Changing a nanobody against a cotton glycogen-binding domain protein

The target is a protein from cotton (Gossypium) that contains a glycogen-binding domain of the kind found in AMP-activated protein kinase, and the sequence here may be only one domain of it. The binder, a nanobody of 126 residues, meets it along a stretch of strands and loops beside a helix. Every structure and binding outcome here comes from a prediction model, and none has been measured experimentally.

Target sequence: MMQIRNHPLVQKSTHYKDFHQEQKRAVMITWCFGGKRVAITGSWENWKTIEPLHSLGKDFIIIKMLPFGVYHYQFIVDELRRYAPNLPCEFDESGNAYNILDLHVFLNFVFHLDCRFIKQR

Starting nanobody: QVQLVESGGGLVQAGGSLRLSCAASGRTFSLKGMGWFRQAQGKEREFVATISLSGGSTYYTNSVKGRFTISRDDATNTVYLQMNSLKPEDTAIYYCAAATYYSPTSGRVTMTLAYWGQGTQVTVSS

Structure prediction before any mutation:
Amino acid sequence: MMQIRNHPLVQKSTHYKDFHQEQKRAVMITWCFGGKRVAITGSWENWKTIEPLHSLGKDFIIIKMLPFGVYHYQFIVDELRRYAPNLPCEFDESGNAYNILDLHVFLNFVFHLDCRFIKQR
Amino acid sequence: QVQLVESGGGLVQAGGSLRLSCAASGRTFSLKGMGWFRQAQGKEREFVATISLSGGSTYYTNSVKGRFTISRDDATNTVYLQMNSLKPEDTAIYYCAAATYYSPTSGRVTMTLAYWGQGTQVTVSS
Repeated sequence: MMQIRNHPLVQKSTHYKDFHQEQKRAVMITWCFGGKRVAITGSWENWKTIEPLHSLGKDFIIIKMLPFGVYHYQFIVDELRRYAPNLPCEFDESGNAYNILDLHVFLNFVFHLDCRFIKQR
Repeated sequence: QVQLVESGGGLVQAGGSLRLSCAASGRTFSLKGMGWFRQAQGKEREFVATISLSGGSTYYTNSVKGRFTISRDDATNTVYLQMNSLKPEDTAIYYCAAATYYSPTSGRVTMTLAYWGQGTQVTVSS
């Protein structure tokens, strides 16, 4: 007498959805507004980690592997929280400002946030 | 390419008023929003007010609500900042900025500020 309790199709369906949700995109984030030490923090790890950017000439670069989603982030430049105005920024009525990354299904595998298009100030 | 030219700054006594103007020229068809930012000496540039160029909706930082009004002239791509009841704390260089991305949501606005003016000084004496 055969027992069918843990049907493989149920397991496959759940695993398939979980796999699709965890598919990650490479995102290159660049800071080009100066500083000696540049790091980033964001909602992707619930603001728990501060990750240094790598210096490349005058720019600072990090590559993040992120699933689809909307992320908020800030730079930490010489111990001060900053945002990059030439990238998408979210402003609220209390004066808080942070960068926002909308990593949607219509984006390419590699998403570059390049600050070299900012107008001189 | 877009050029922004601010005007209307100056010296004014506390309690007074000023009207800033920002004229956009060039390839303005790509602009979705415009706004004002300010930078006091030794401080970061901060958000003041923005306006959507499509729907005309406005957003203000709390410290200027009820005192400052942003408006636009659709025909000329010019925005204005009427600044009333000025305080010494409003002293700053005021920059016009233009966004190629502008997305308002409840209580927030998301922008990509691709173009900036040269700034105009506002000084409020006590």

Residues are numbered sequentially along each chain, without an antibody numbering scheme. The site centres on the target's loop from P85 to P88, the strand from C89 to D92, and E93 just beyond. R82 and I100 lie on nearby strands, and I118 and Q120 in the helix.

In the starting design, the nanobody's CDR3 runs alongside this stretch, with V109, M111 and L113 making backbone hydrogen bonds to the target's F91, C89 and P85, respectively. Those CDR3 residues gather around the target's F91, together with framework residues F37 and F47. Elsewhere in the framework, N62 and K65 hold the target's E93, E44 meets R82, and W116 rests on P85. Each round alters the working design, meaning the best one so far, and is compared with it. All changes are in the nanobody.

Round 1 changes M to F at position 111, in CDR3, and predicted binding is much weaker. The methionine lies against the target's F91 while its backbone pairs with C89. With phenylalanine, the nanobody can no longer be placed reliably on the target. A rigid ring probably cannot follow the space that a flexible methionine fills.

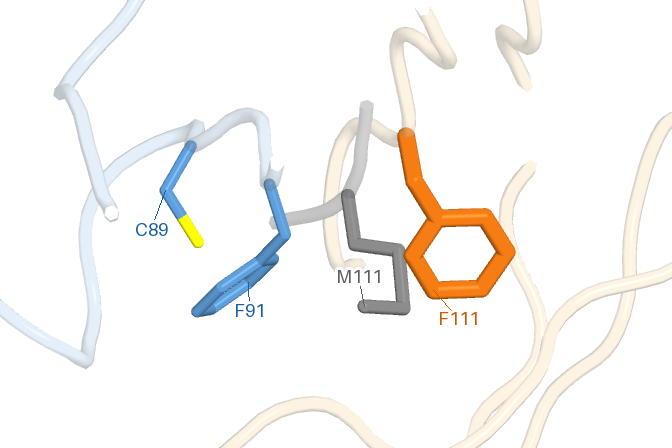
M to F at position 111 beside target C89 and F91, with the old side chain in gray, the new one in orange and target residues in blue. In every panel, a dashed line is a polar contact in that particular model; the description keeps to bonds found in a majority of the models.

Round 2 pairs R to E at position 108 with T to I at position 110, both in CDR3. Predicted affinity is far lower. R108 lies over the target's E90 and D92 and forms a salt bridge with E90, while T110 only grazes C89, E90 and I100. The variant has no dependable binding position. Placing a negative charge beside these acidic residues is a plausible cause, although the two changes cannot be separated.

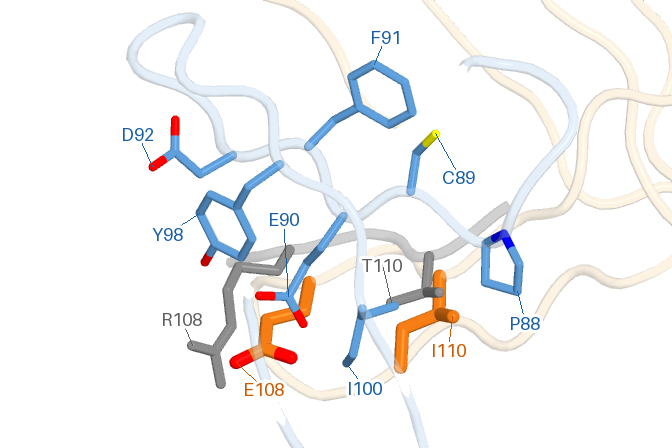
R to E at position 108 and T to I at position 110, overlaid on the earlier pose, with the target's P88 to D92, Y98 and I100.

In round 3, M to I at position 111 is predicted to be deleterious. The placement is again uncertain, so the contacts with the target's C89 and F91 cannot be counted on. Isoleucine is hydrophobic and close to methionine in size, but branches next to the backbone. Together with the phenylalanine result, this suggests that the position needs a slender, adaptable shape.

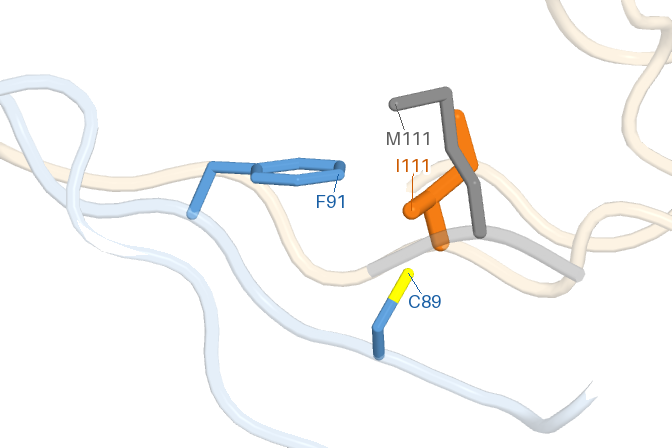
M to I at position 111, with target C89 and F91.

Round 4 combines T to M at position 110 with M to F at position 111, and predicted binding is much weaker. No reliable arrangement replaces the threonine's light contacts or the original methionine's hold on the target's F91. Phenylalanine at 111 has a similar effect alone, so we learn little about methionine at 110, except that it does not rescue it.

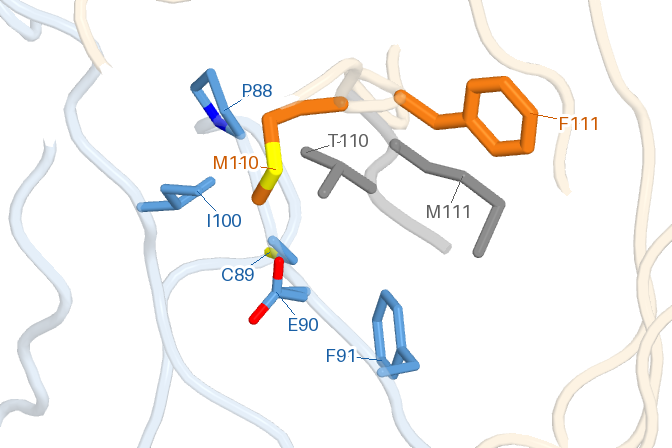
T to M at position 110 and M to F at position 111, overlaid on the earlier pose, with the target's P88 to F91 and I100.

Round 5 brings K to Y at position 32, in CDR1, and A to D at position 114, in CDR3. Predicted affinity is lower. Neither original residue touches the target consistently, yet the variant's placement becomes uncertain. The contacts offer no explanation, and either change could be responsible.

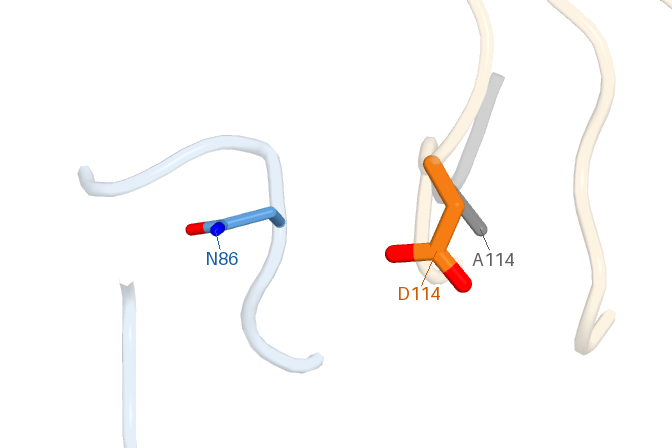
A to D at position 114, with target N86.

In round 6, G to R at position 107, in CDR3, makes predicted binding stronger, and the variant becomes the working design. Glycine and arginine both just brush the target's F91, D92 and E93, so no new contact accounts for the gain. A positive charge may suit this acidic stretch, or replacing glycine may steady the loop.

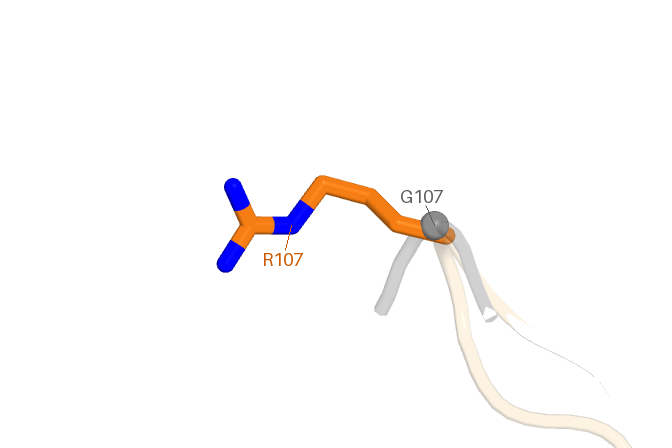
G to R at position 107, with no target residue near enough to be drawn.

Round 7 changes T to M at position 112, in CDR3, which is predicted to be strongly deleterious. The threonine nestles against the target's N86 and L87, between nanobody residues that pair with the target's backbone. With methionine, no trustworthy complex emerges. The longer side chain may crowd the target's loop and disturb the pairing on either side.

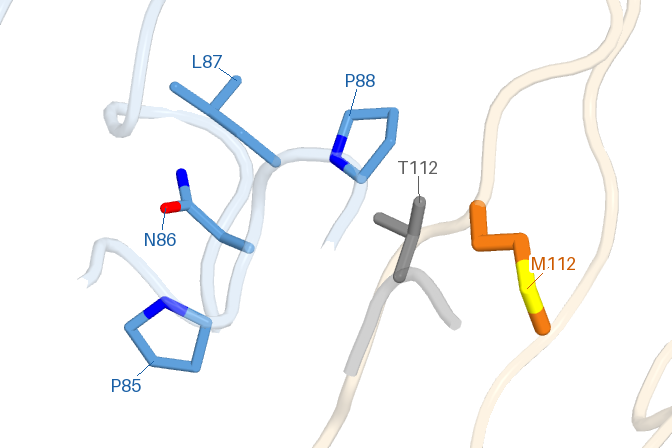
T to M at position 112, overlaid on the earlier pose, with target P85, N86, L87 and P88.

With T to K at position 100 in round 8, predicted binding is weaker. This CDR3 position has no lasting contact with the target as either residue. Any effect is presumably indirect, perhaps through the shape of the loop.

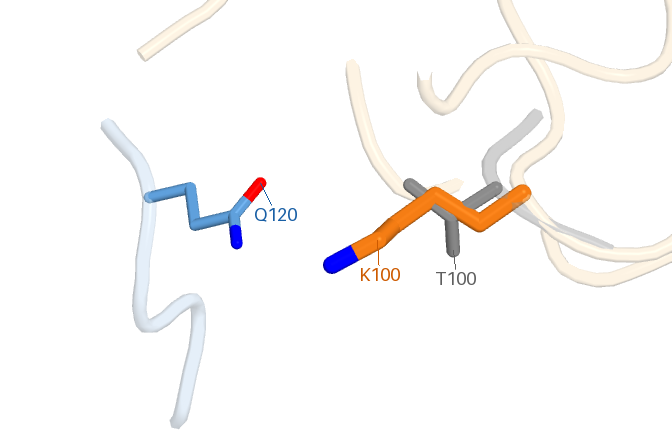
T to K at position 100, with target Q120.

Round 9 changes Y to F at position 115, at the end of CDR3, and is predicted to be neutral. Neither ring touches the target consistently here, so the hydroxyl seems to matter little. The working design keeps its tyrosine.

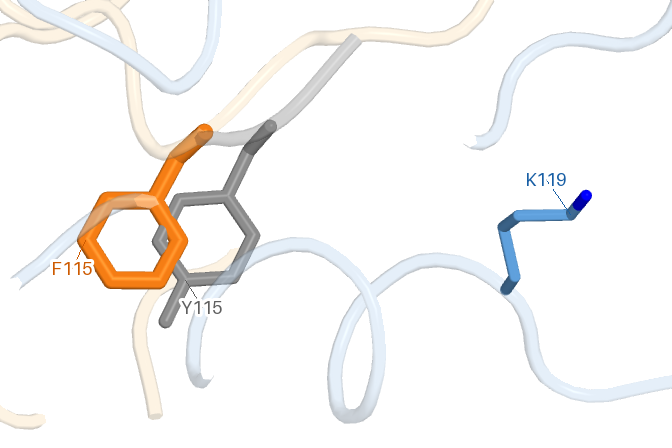
Y to F at position 115, with target K119.

Round 10 changes A to Y at position 114, and predicted affinity is lower. The alanine only skims the target's I118, whereas the tyrosine settles against it, but the nanobody's T112 loses its contact with the target's L87. The larger residue may reach the helix at the cost of shifting CDR3 on the target's loop.

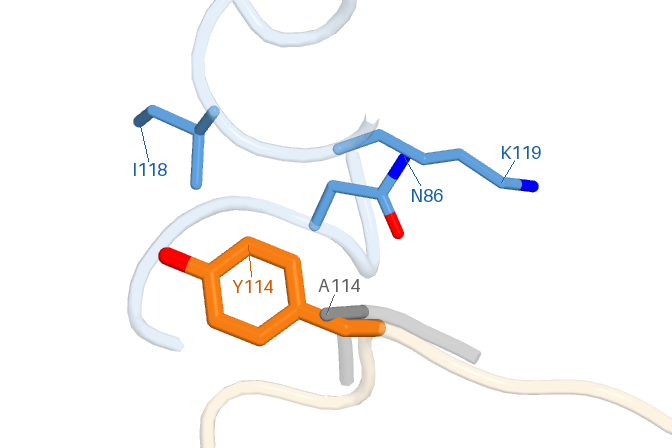
A to Y at position 114, with target N86, I118 and K119.

Round 11 makes two changes, Y to N at position 59 in CDR2 and T to V at position 110. Predicted affinity is higher, and both are carried forward. Y59 lies against the target's D92 and E93 and hydrogen bonds to the E93 backbone, contacts that the asparagine gives up. Meanwhile the nanobody's R107 now rests against E93 and pairs with its backbone, and V110 sits on E90, which threonine only grazed. Removing the tyrosine may make room for R107, and valine, with a methyl in place of threonine's hydroxyl, may suit the aliphatic part of E90. Neither change is tested alone, so the credit belongs to the pair.

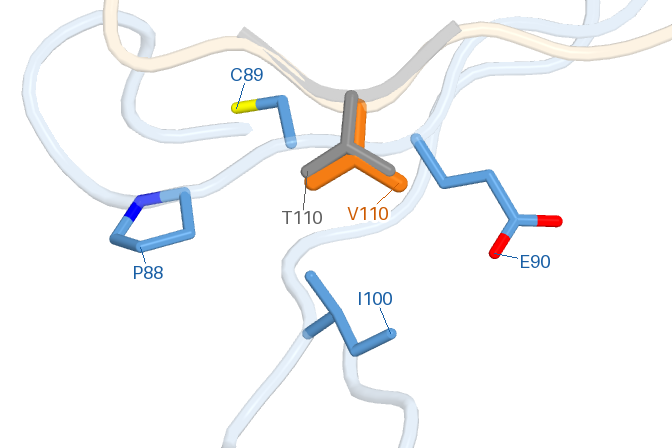
T to V at position 110, with target P88, C89, E90 and I100.

In round 12, V to M at position 110 gives weaker predicted binding. Methionine keeps the contact with the target's E90 and reaches I100 as well, so lost contact is not the explanation. Valine's compact, branched side chain favors an extended backbone and may better support the pairing with the target's strand.

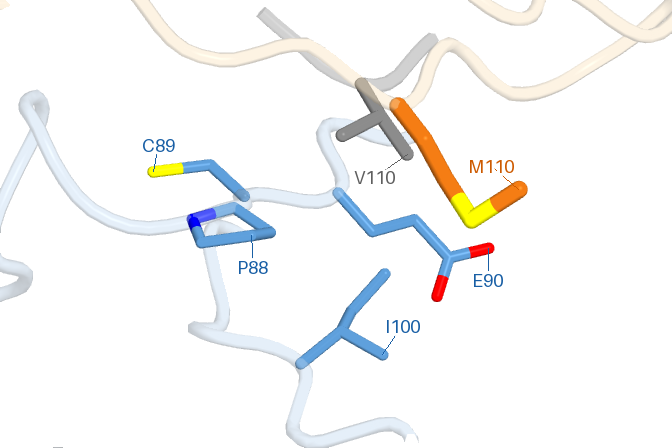
V to M at position 110, with target P88, C89, E90 and I100.

Round 13 changes L to T at position 113, in CDR3, and predicted affinity is much lower. The leucine touches the target's P85 and F91 and makes a backbone hydrogen bond with P85. With threonine, the binding position is no longer well defined. A shorter, more polar side chain probably leaves this hydrophobic patch poorly filled.

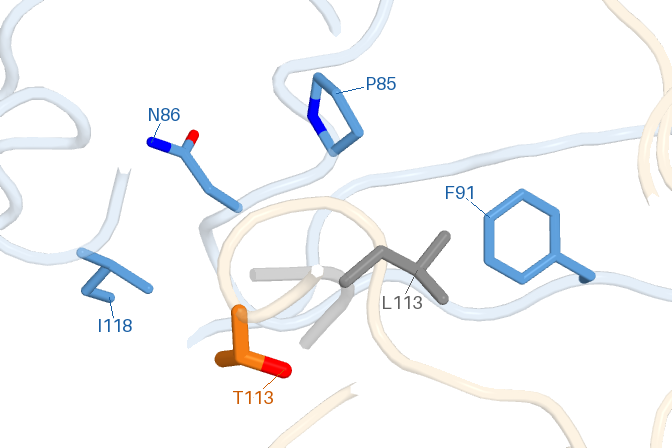
L to T at position 113, overlaid on the earlier pose, with target P85, N86, F91 and I118.

Round 14 changes A to D at position 114, this time alone, and it is predicted to be deleterious. The faint contact with the target's I118 disappears, and the nanobody's T112 trades N86 and L87 for P88. As with tyrosine, replacing the alanine disturbs T112, which suggests that a small residue here helps keep CDR3 seated.

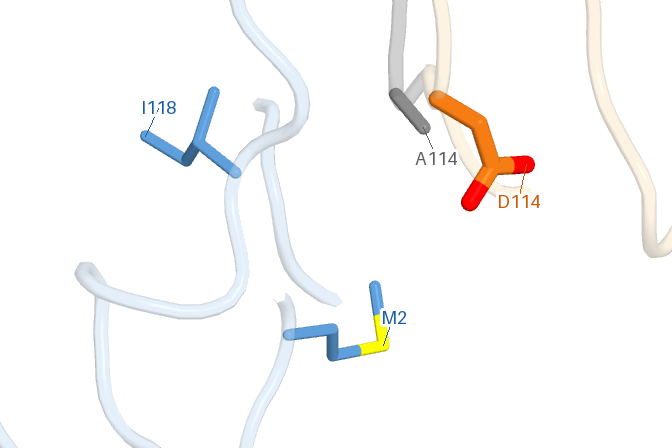
A to D at position 114, with target M2 and I118.

Round 15 pairs R to K at position 107 with R to F at position 108. Predicted binding is far weaker. In the working design, R107 has both backbone pairing and a salt bridge with the target's E93, whereas lysine only brushes that region despite having the same charge. Phenylalanine still covers E90 and D92 but cannot make the salt bridge to E90, and its ring offers those carboxylates no good polar partner. Either change, or both, could account for the drop.

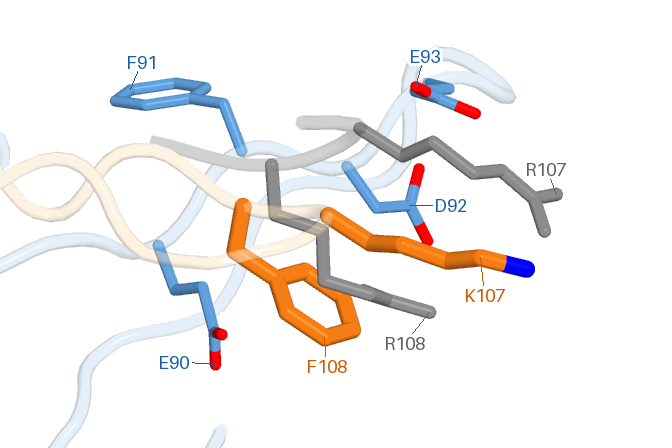
R to K at position 107 and R to F at position 108, with target E90, F91, D92 and E93.

In round 16, R to S at position 108 is predicted to be beneficial, and it joins the working design. Serine stays in contact with the target's E90 and D92, and a hydrogen bond to E90 replaces the salt bridge. The position therefore does not appear to need a positive charge. A short hydrogen bond donor may satisfy E90 without the cost of ordering a long, flexible arginine.

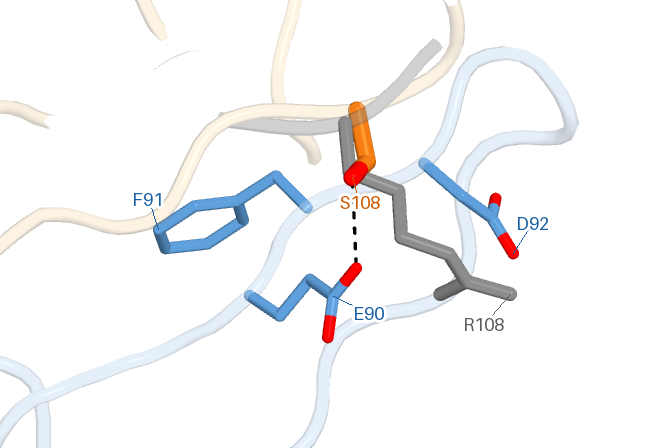
R to S at position 108, with target E90, F91 and D92.

Round 17 changes N to R at position 59, and predicted affinity is about the same. Neither residue engages the target consistently, so the added charge apparently finds no partner. The asparagine stays.

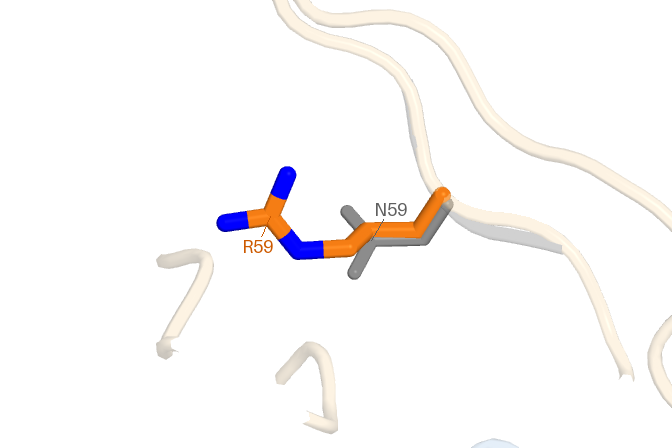
N to R at position 59, with no target residue near enough to be drawn.

Round 18 changes S to D at position 108, and predicted binding is much weaker. In place of serine's hydrogen bond to the target's E90, aspartate would bring a carboxylate up to E90 and D92, and the nanobody loses its well-defined placement. Charge repulsion is the likely reason, which also fits the glutamate variant in round 2.

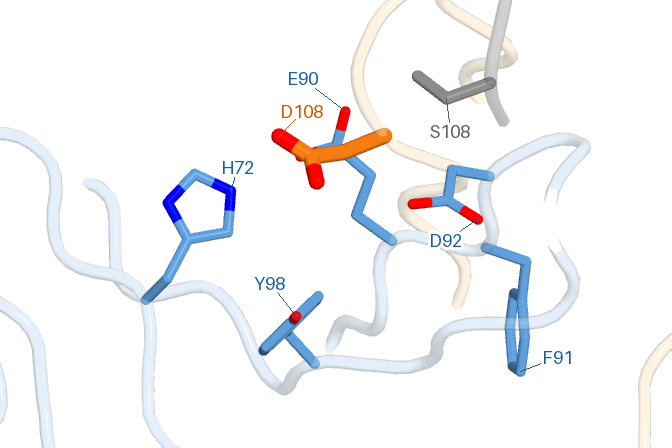
S to D at position 108, overlaid on the earlier pose, with target H72, E90, F91, D92 and Y98.

The best design overall comes from round 16. It carries Y to N at position 59, G to R at position 107, R to S at position 108 and T to V at position 110. Its predicted binding is far stronger than that of the starting nanobody, although confidence in the modelled interface is only moderate.

Final nanobody: QVQLVESGGGLVQAGGSLRLSCAASGRTFSLKGMGWFRQAQGKEREFVATISLSGGSTNYTNSVKGRFTISRDDATNTVYLQMNSLKPEDTAIYYCAAATYYSPTSRSVVMTLAYWGQGTQVTVSS

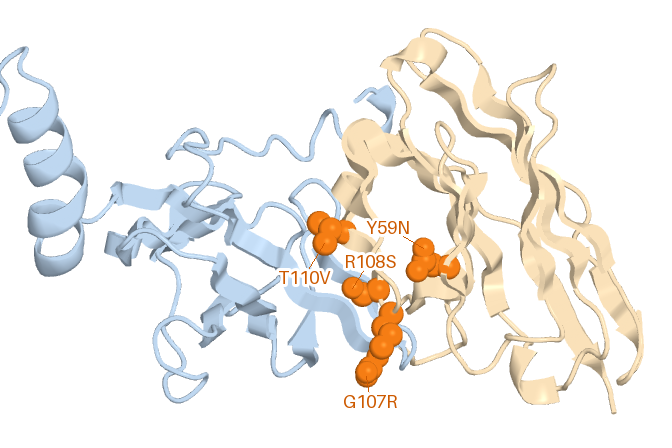
The whole final complex, with the target in pale blue, the nanobody in pale orange and the side chains that differ from the start as orange spheres.

For this target, the predictions favor a CDR3 that pairs its backbone with the target's P85, C89, F91 and E93, through nanobody positions 113, 111, 109 and 107. The target's F91 wants close-fitting hydrophobic neighbors, above all methionine at 111 and leucine at 113, supported by framework F37 and F47. At the acidic end of the site, the preference is for arginine at 107 beside the target's E93, a small hydrogen bond donor such as serine at 108 facing E90, and a compact valine at 110, adopted together with asparagine at 59. The final model also has the nanobody's T61, N62 and K65 holding E93, E44 in a salt bridge with R82, Y115 against Q120 and W116 against P85. Of these, only Y115 is varied, in an earlier design where it has no consistent contact.

The predictions argue against an acidic residue at 108, a ring or a branched side chain at 111, a shorter polar residue at 113, and lysine at 100. They also favor keeping threonine at 112 and alanine at 114, so that CDR3 stays seated on the target's N86 and L87. Reaching for extra contact with larger side chains at 110 or 114 lowers predicted affinity, so a close fit along the target's backbone appears to matter more than touching more of its surface.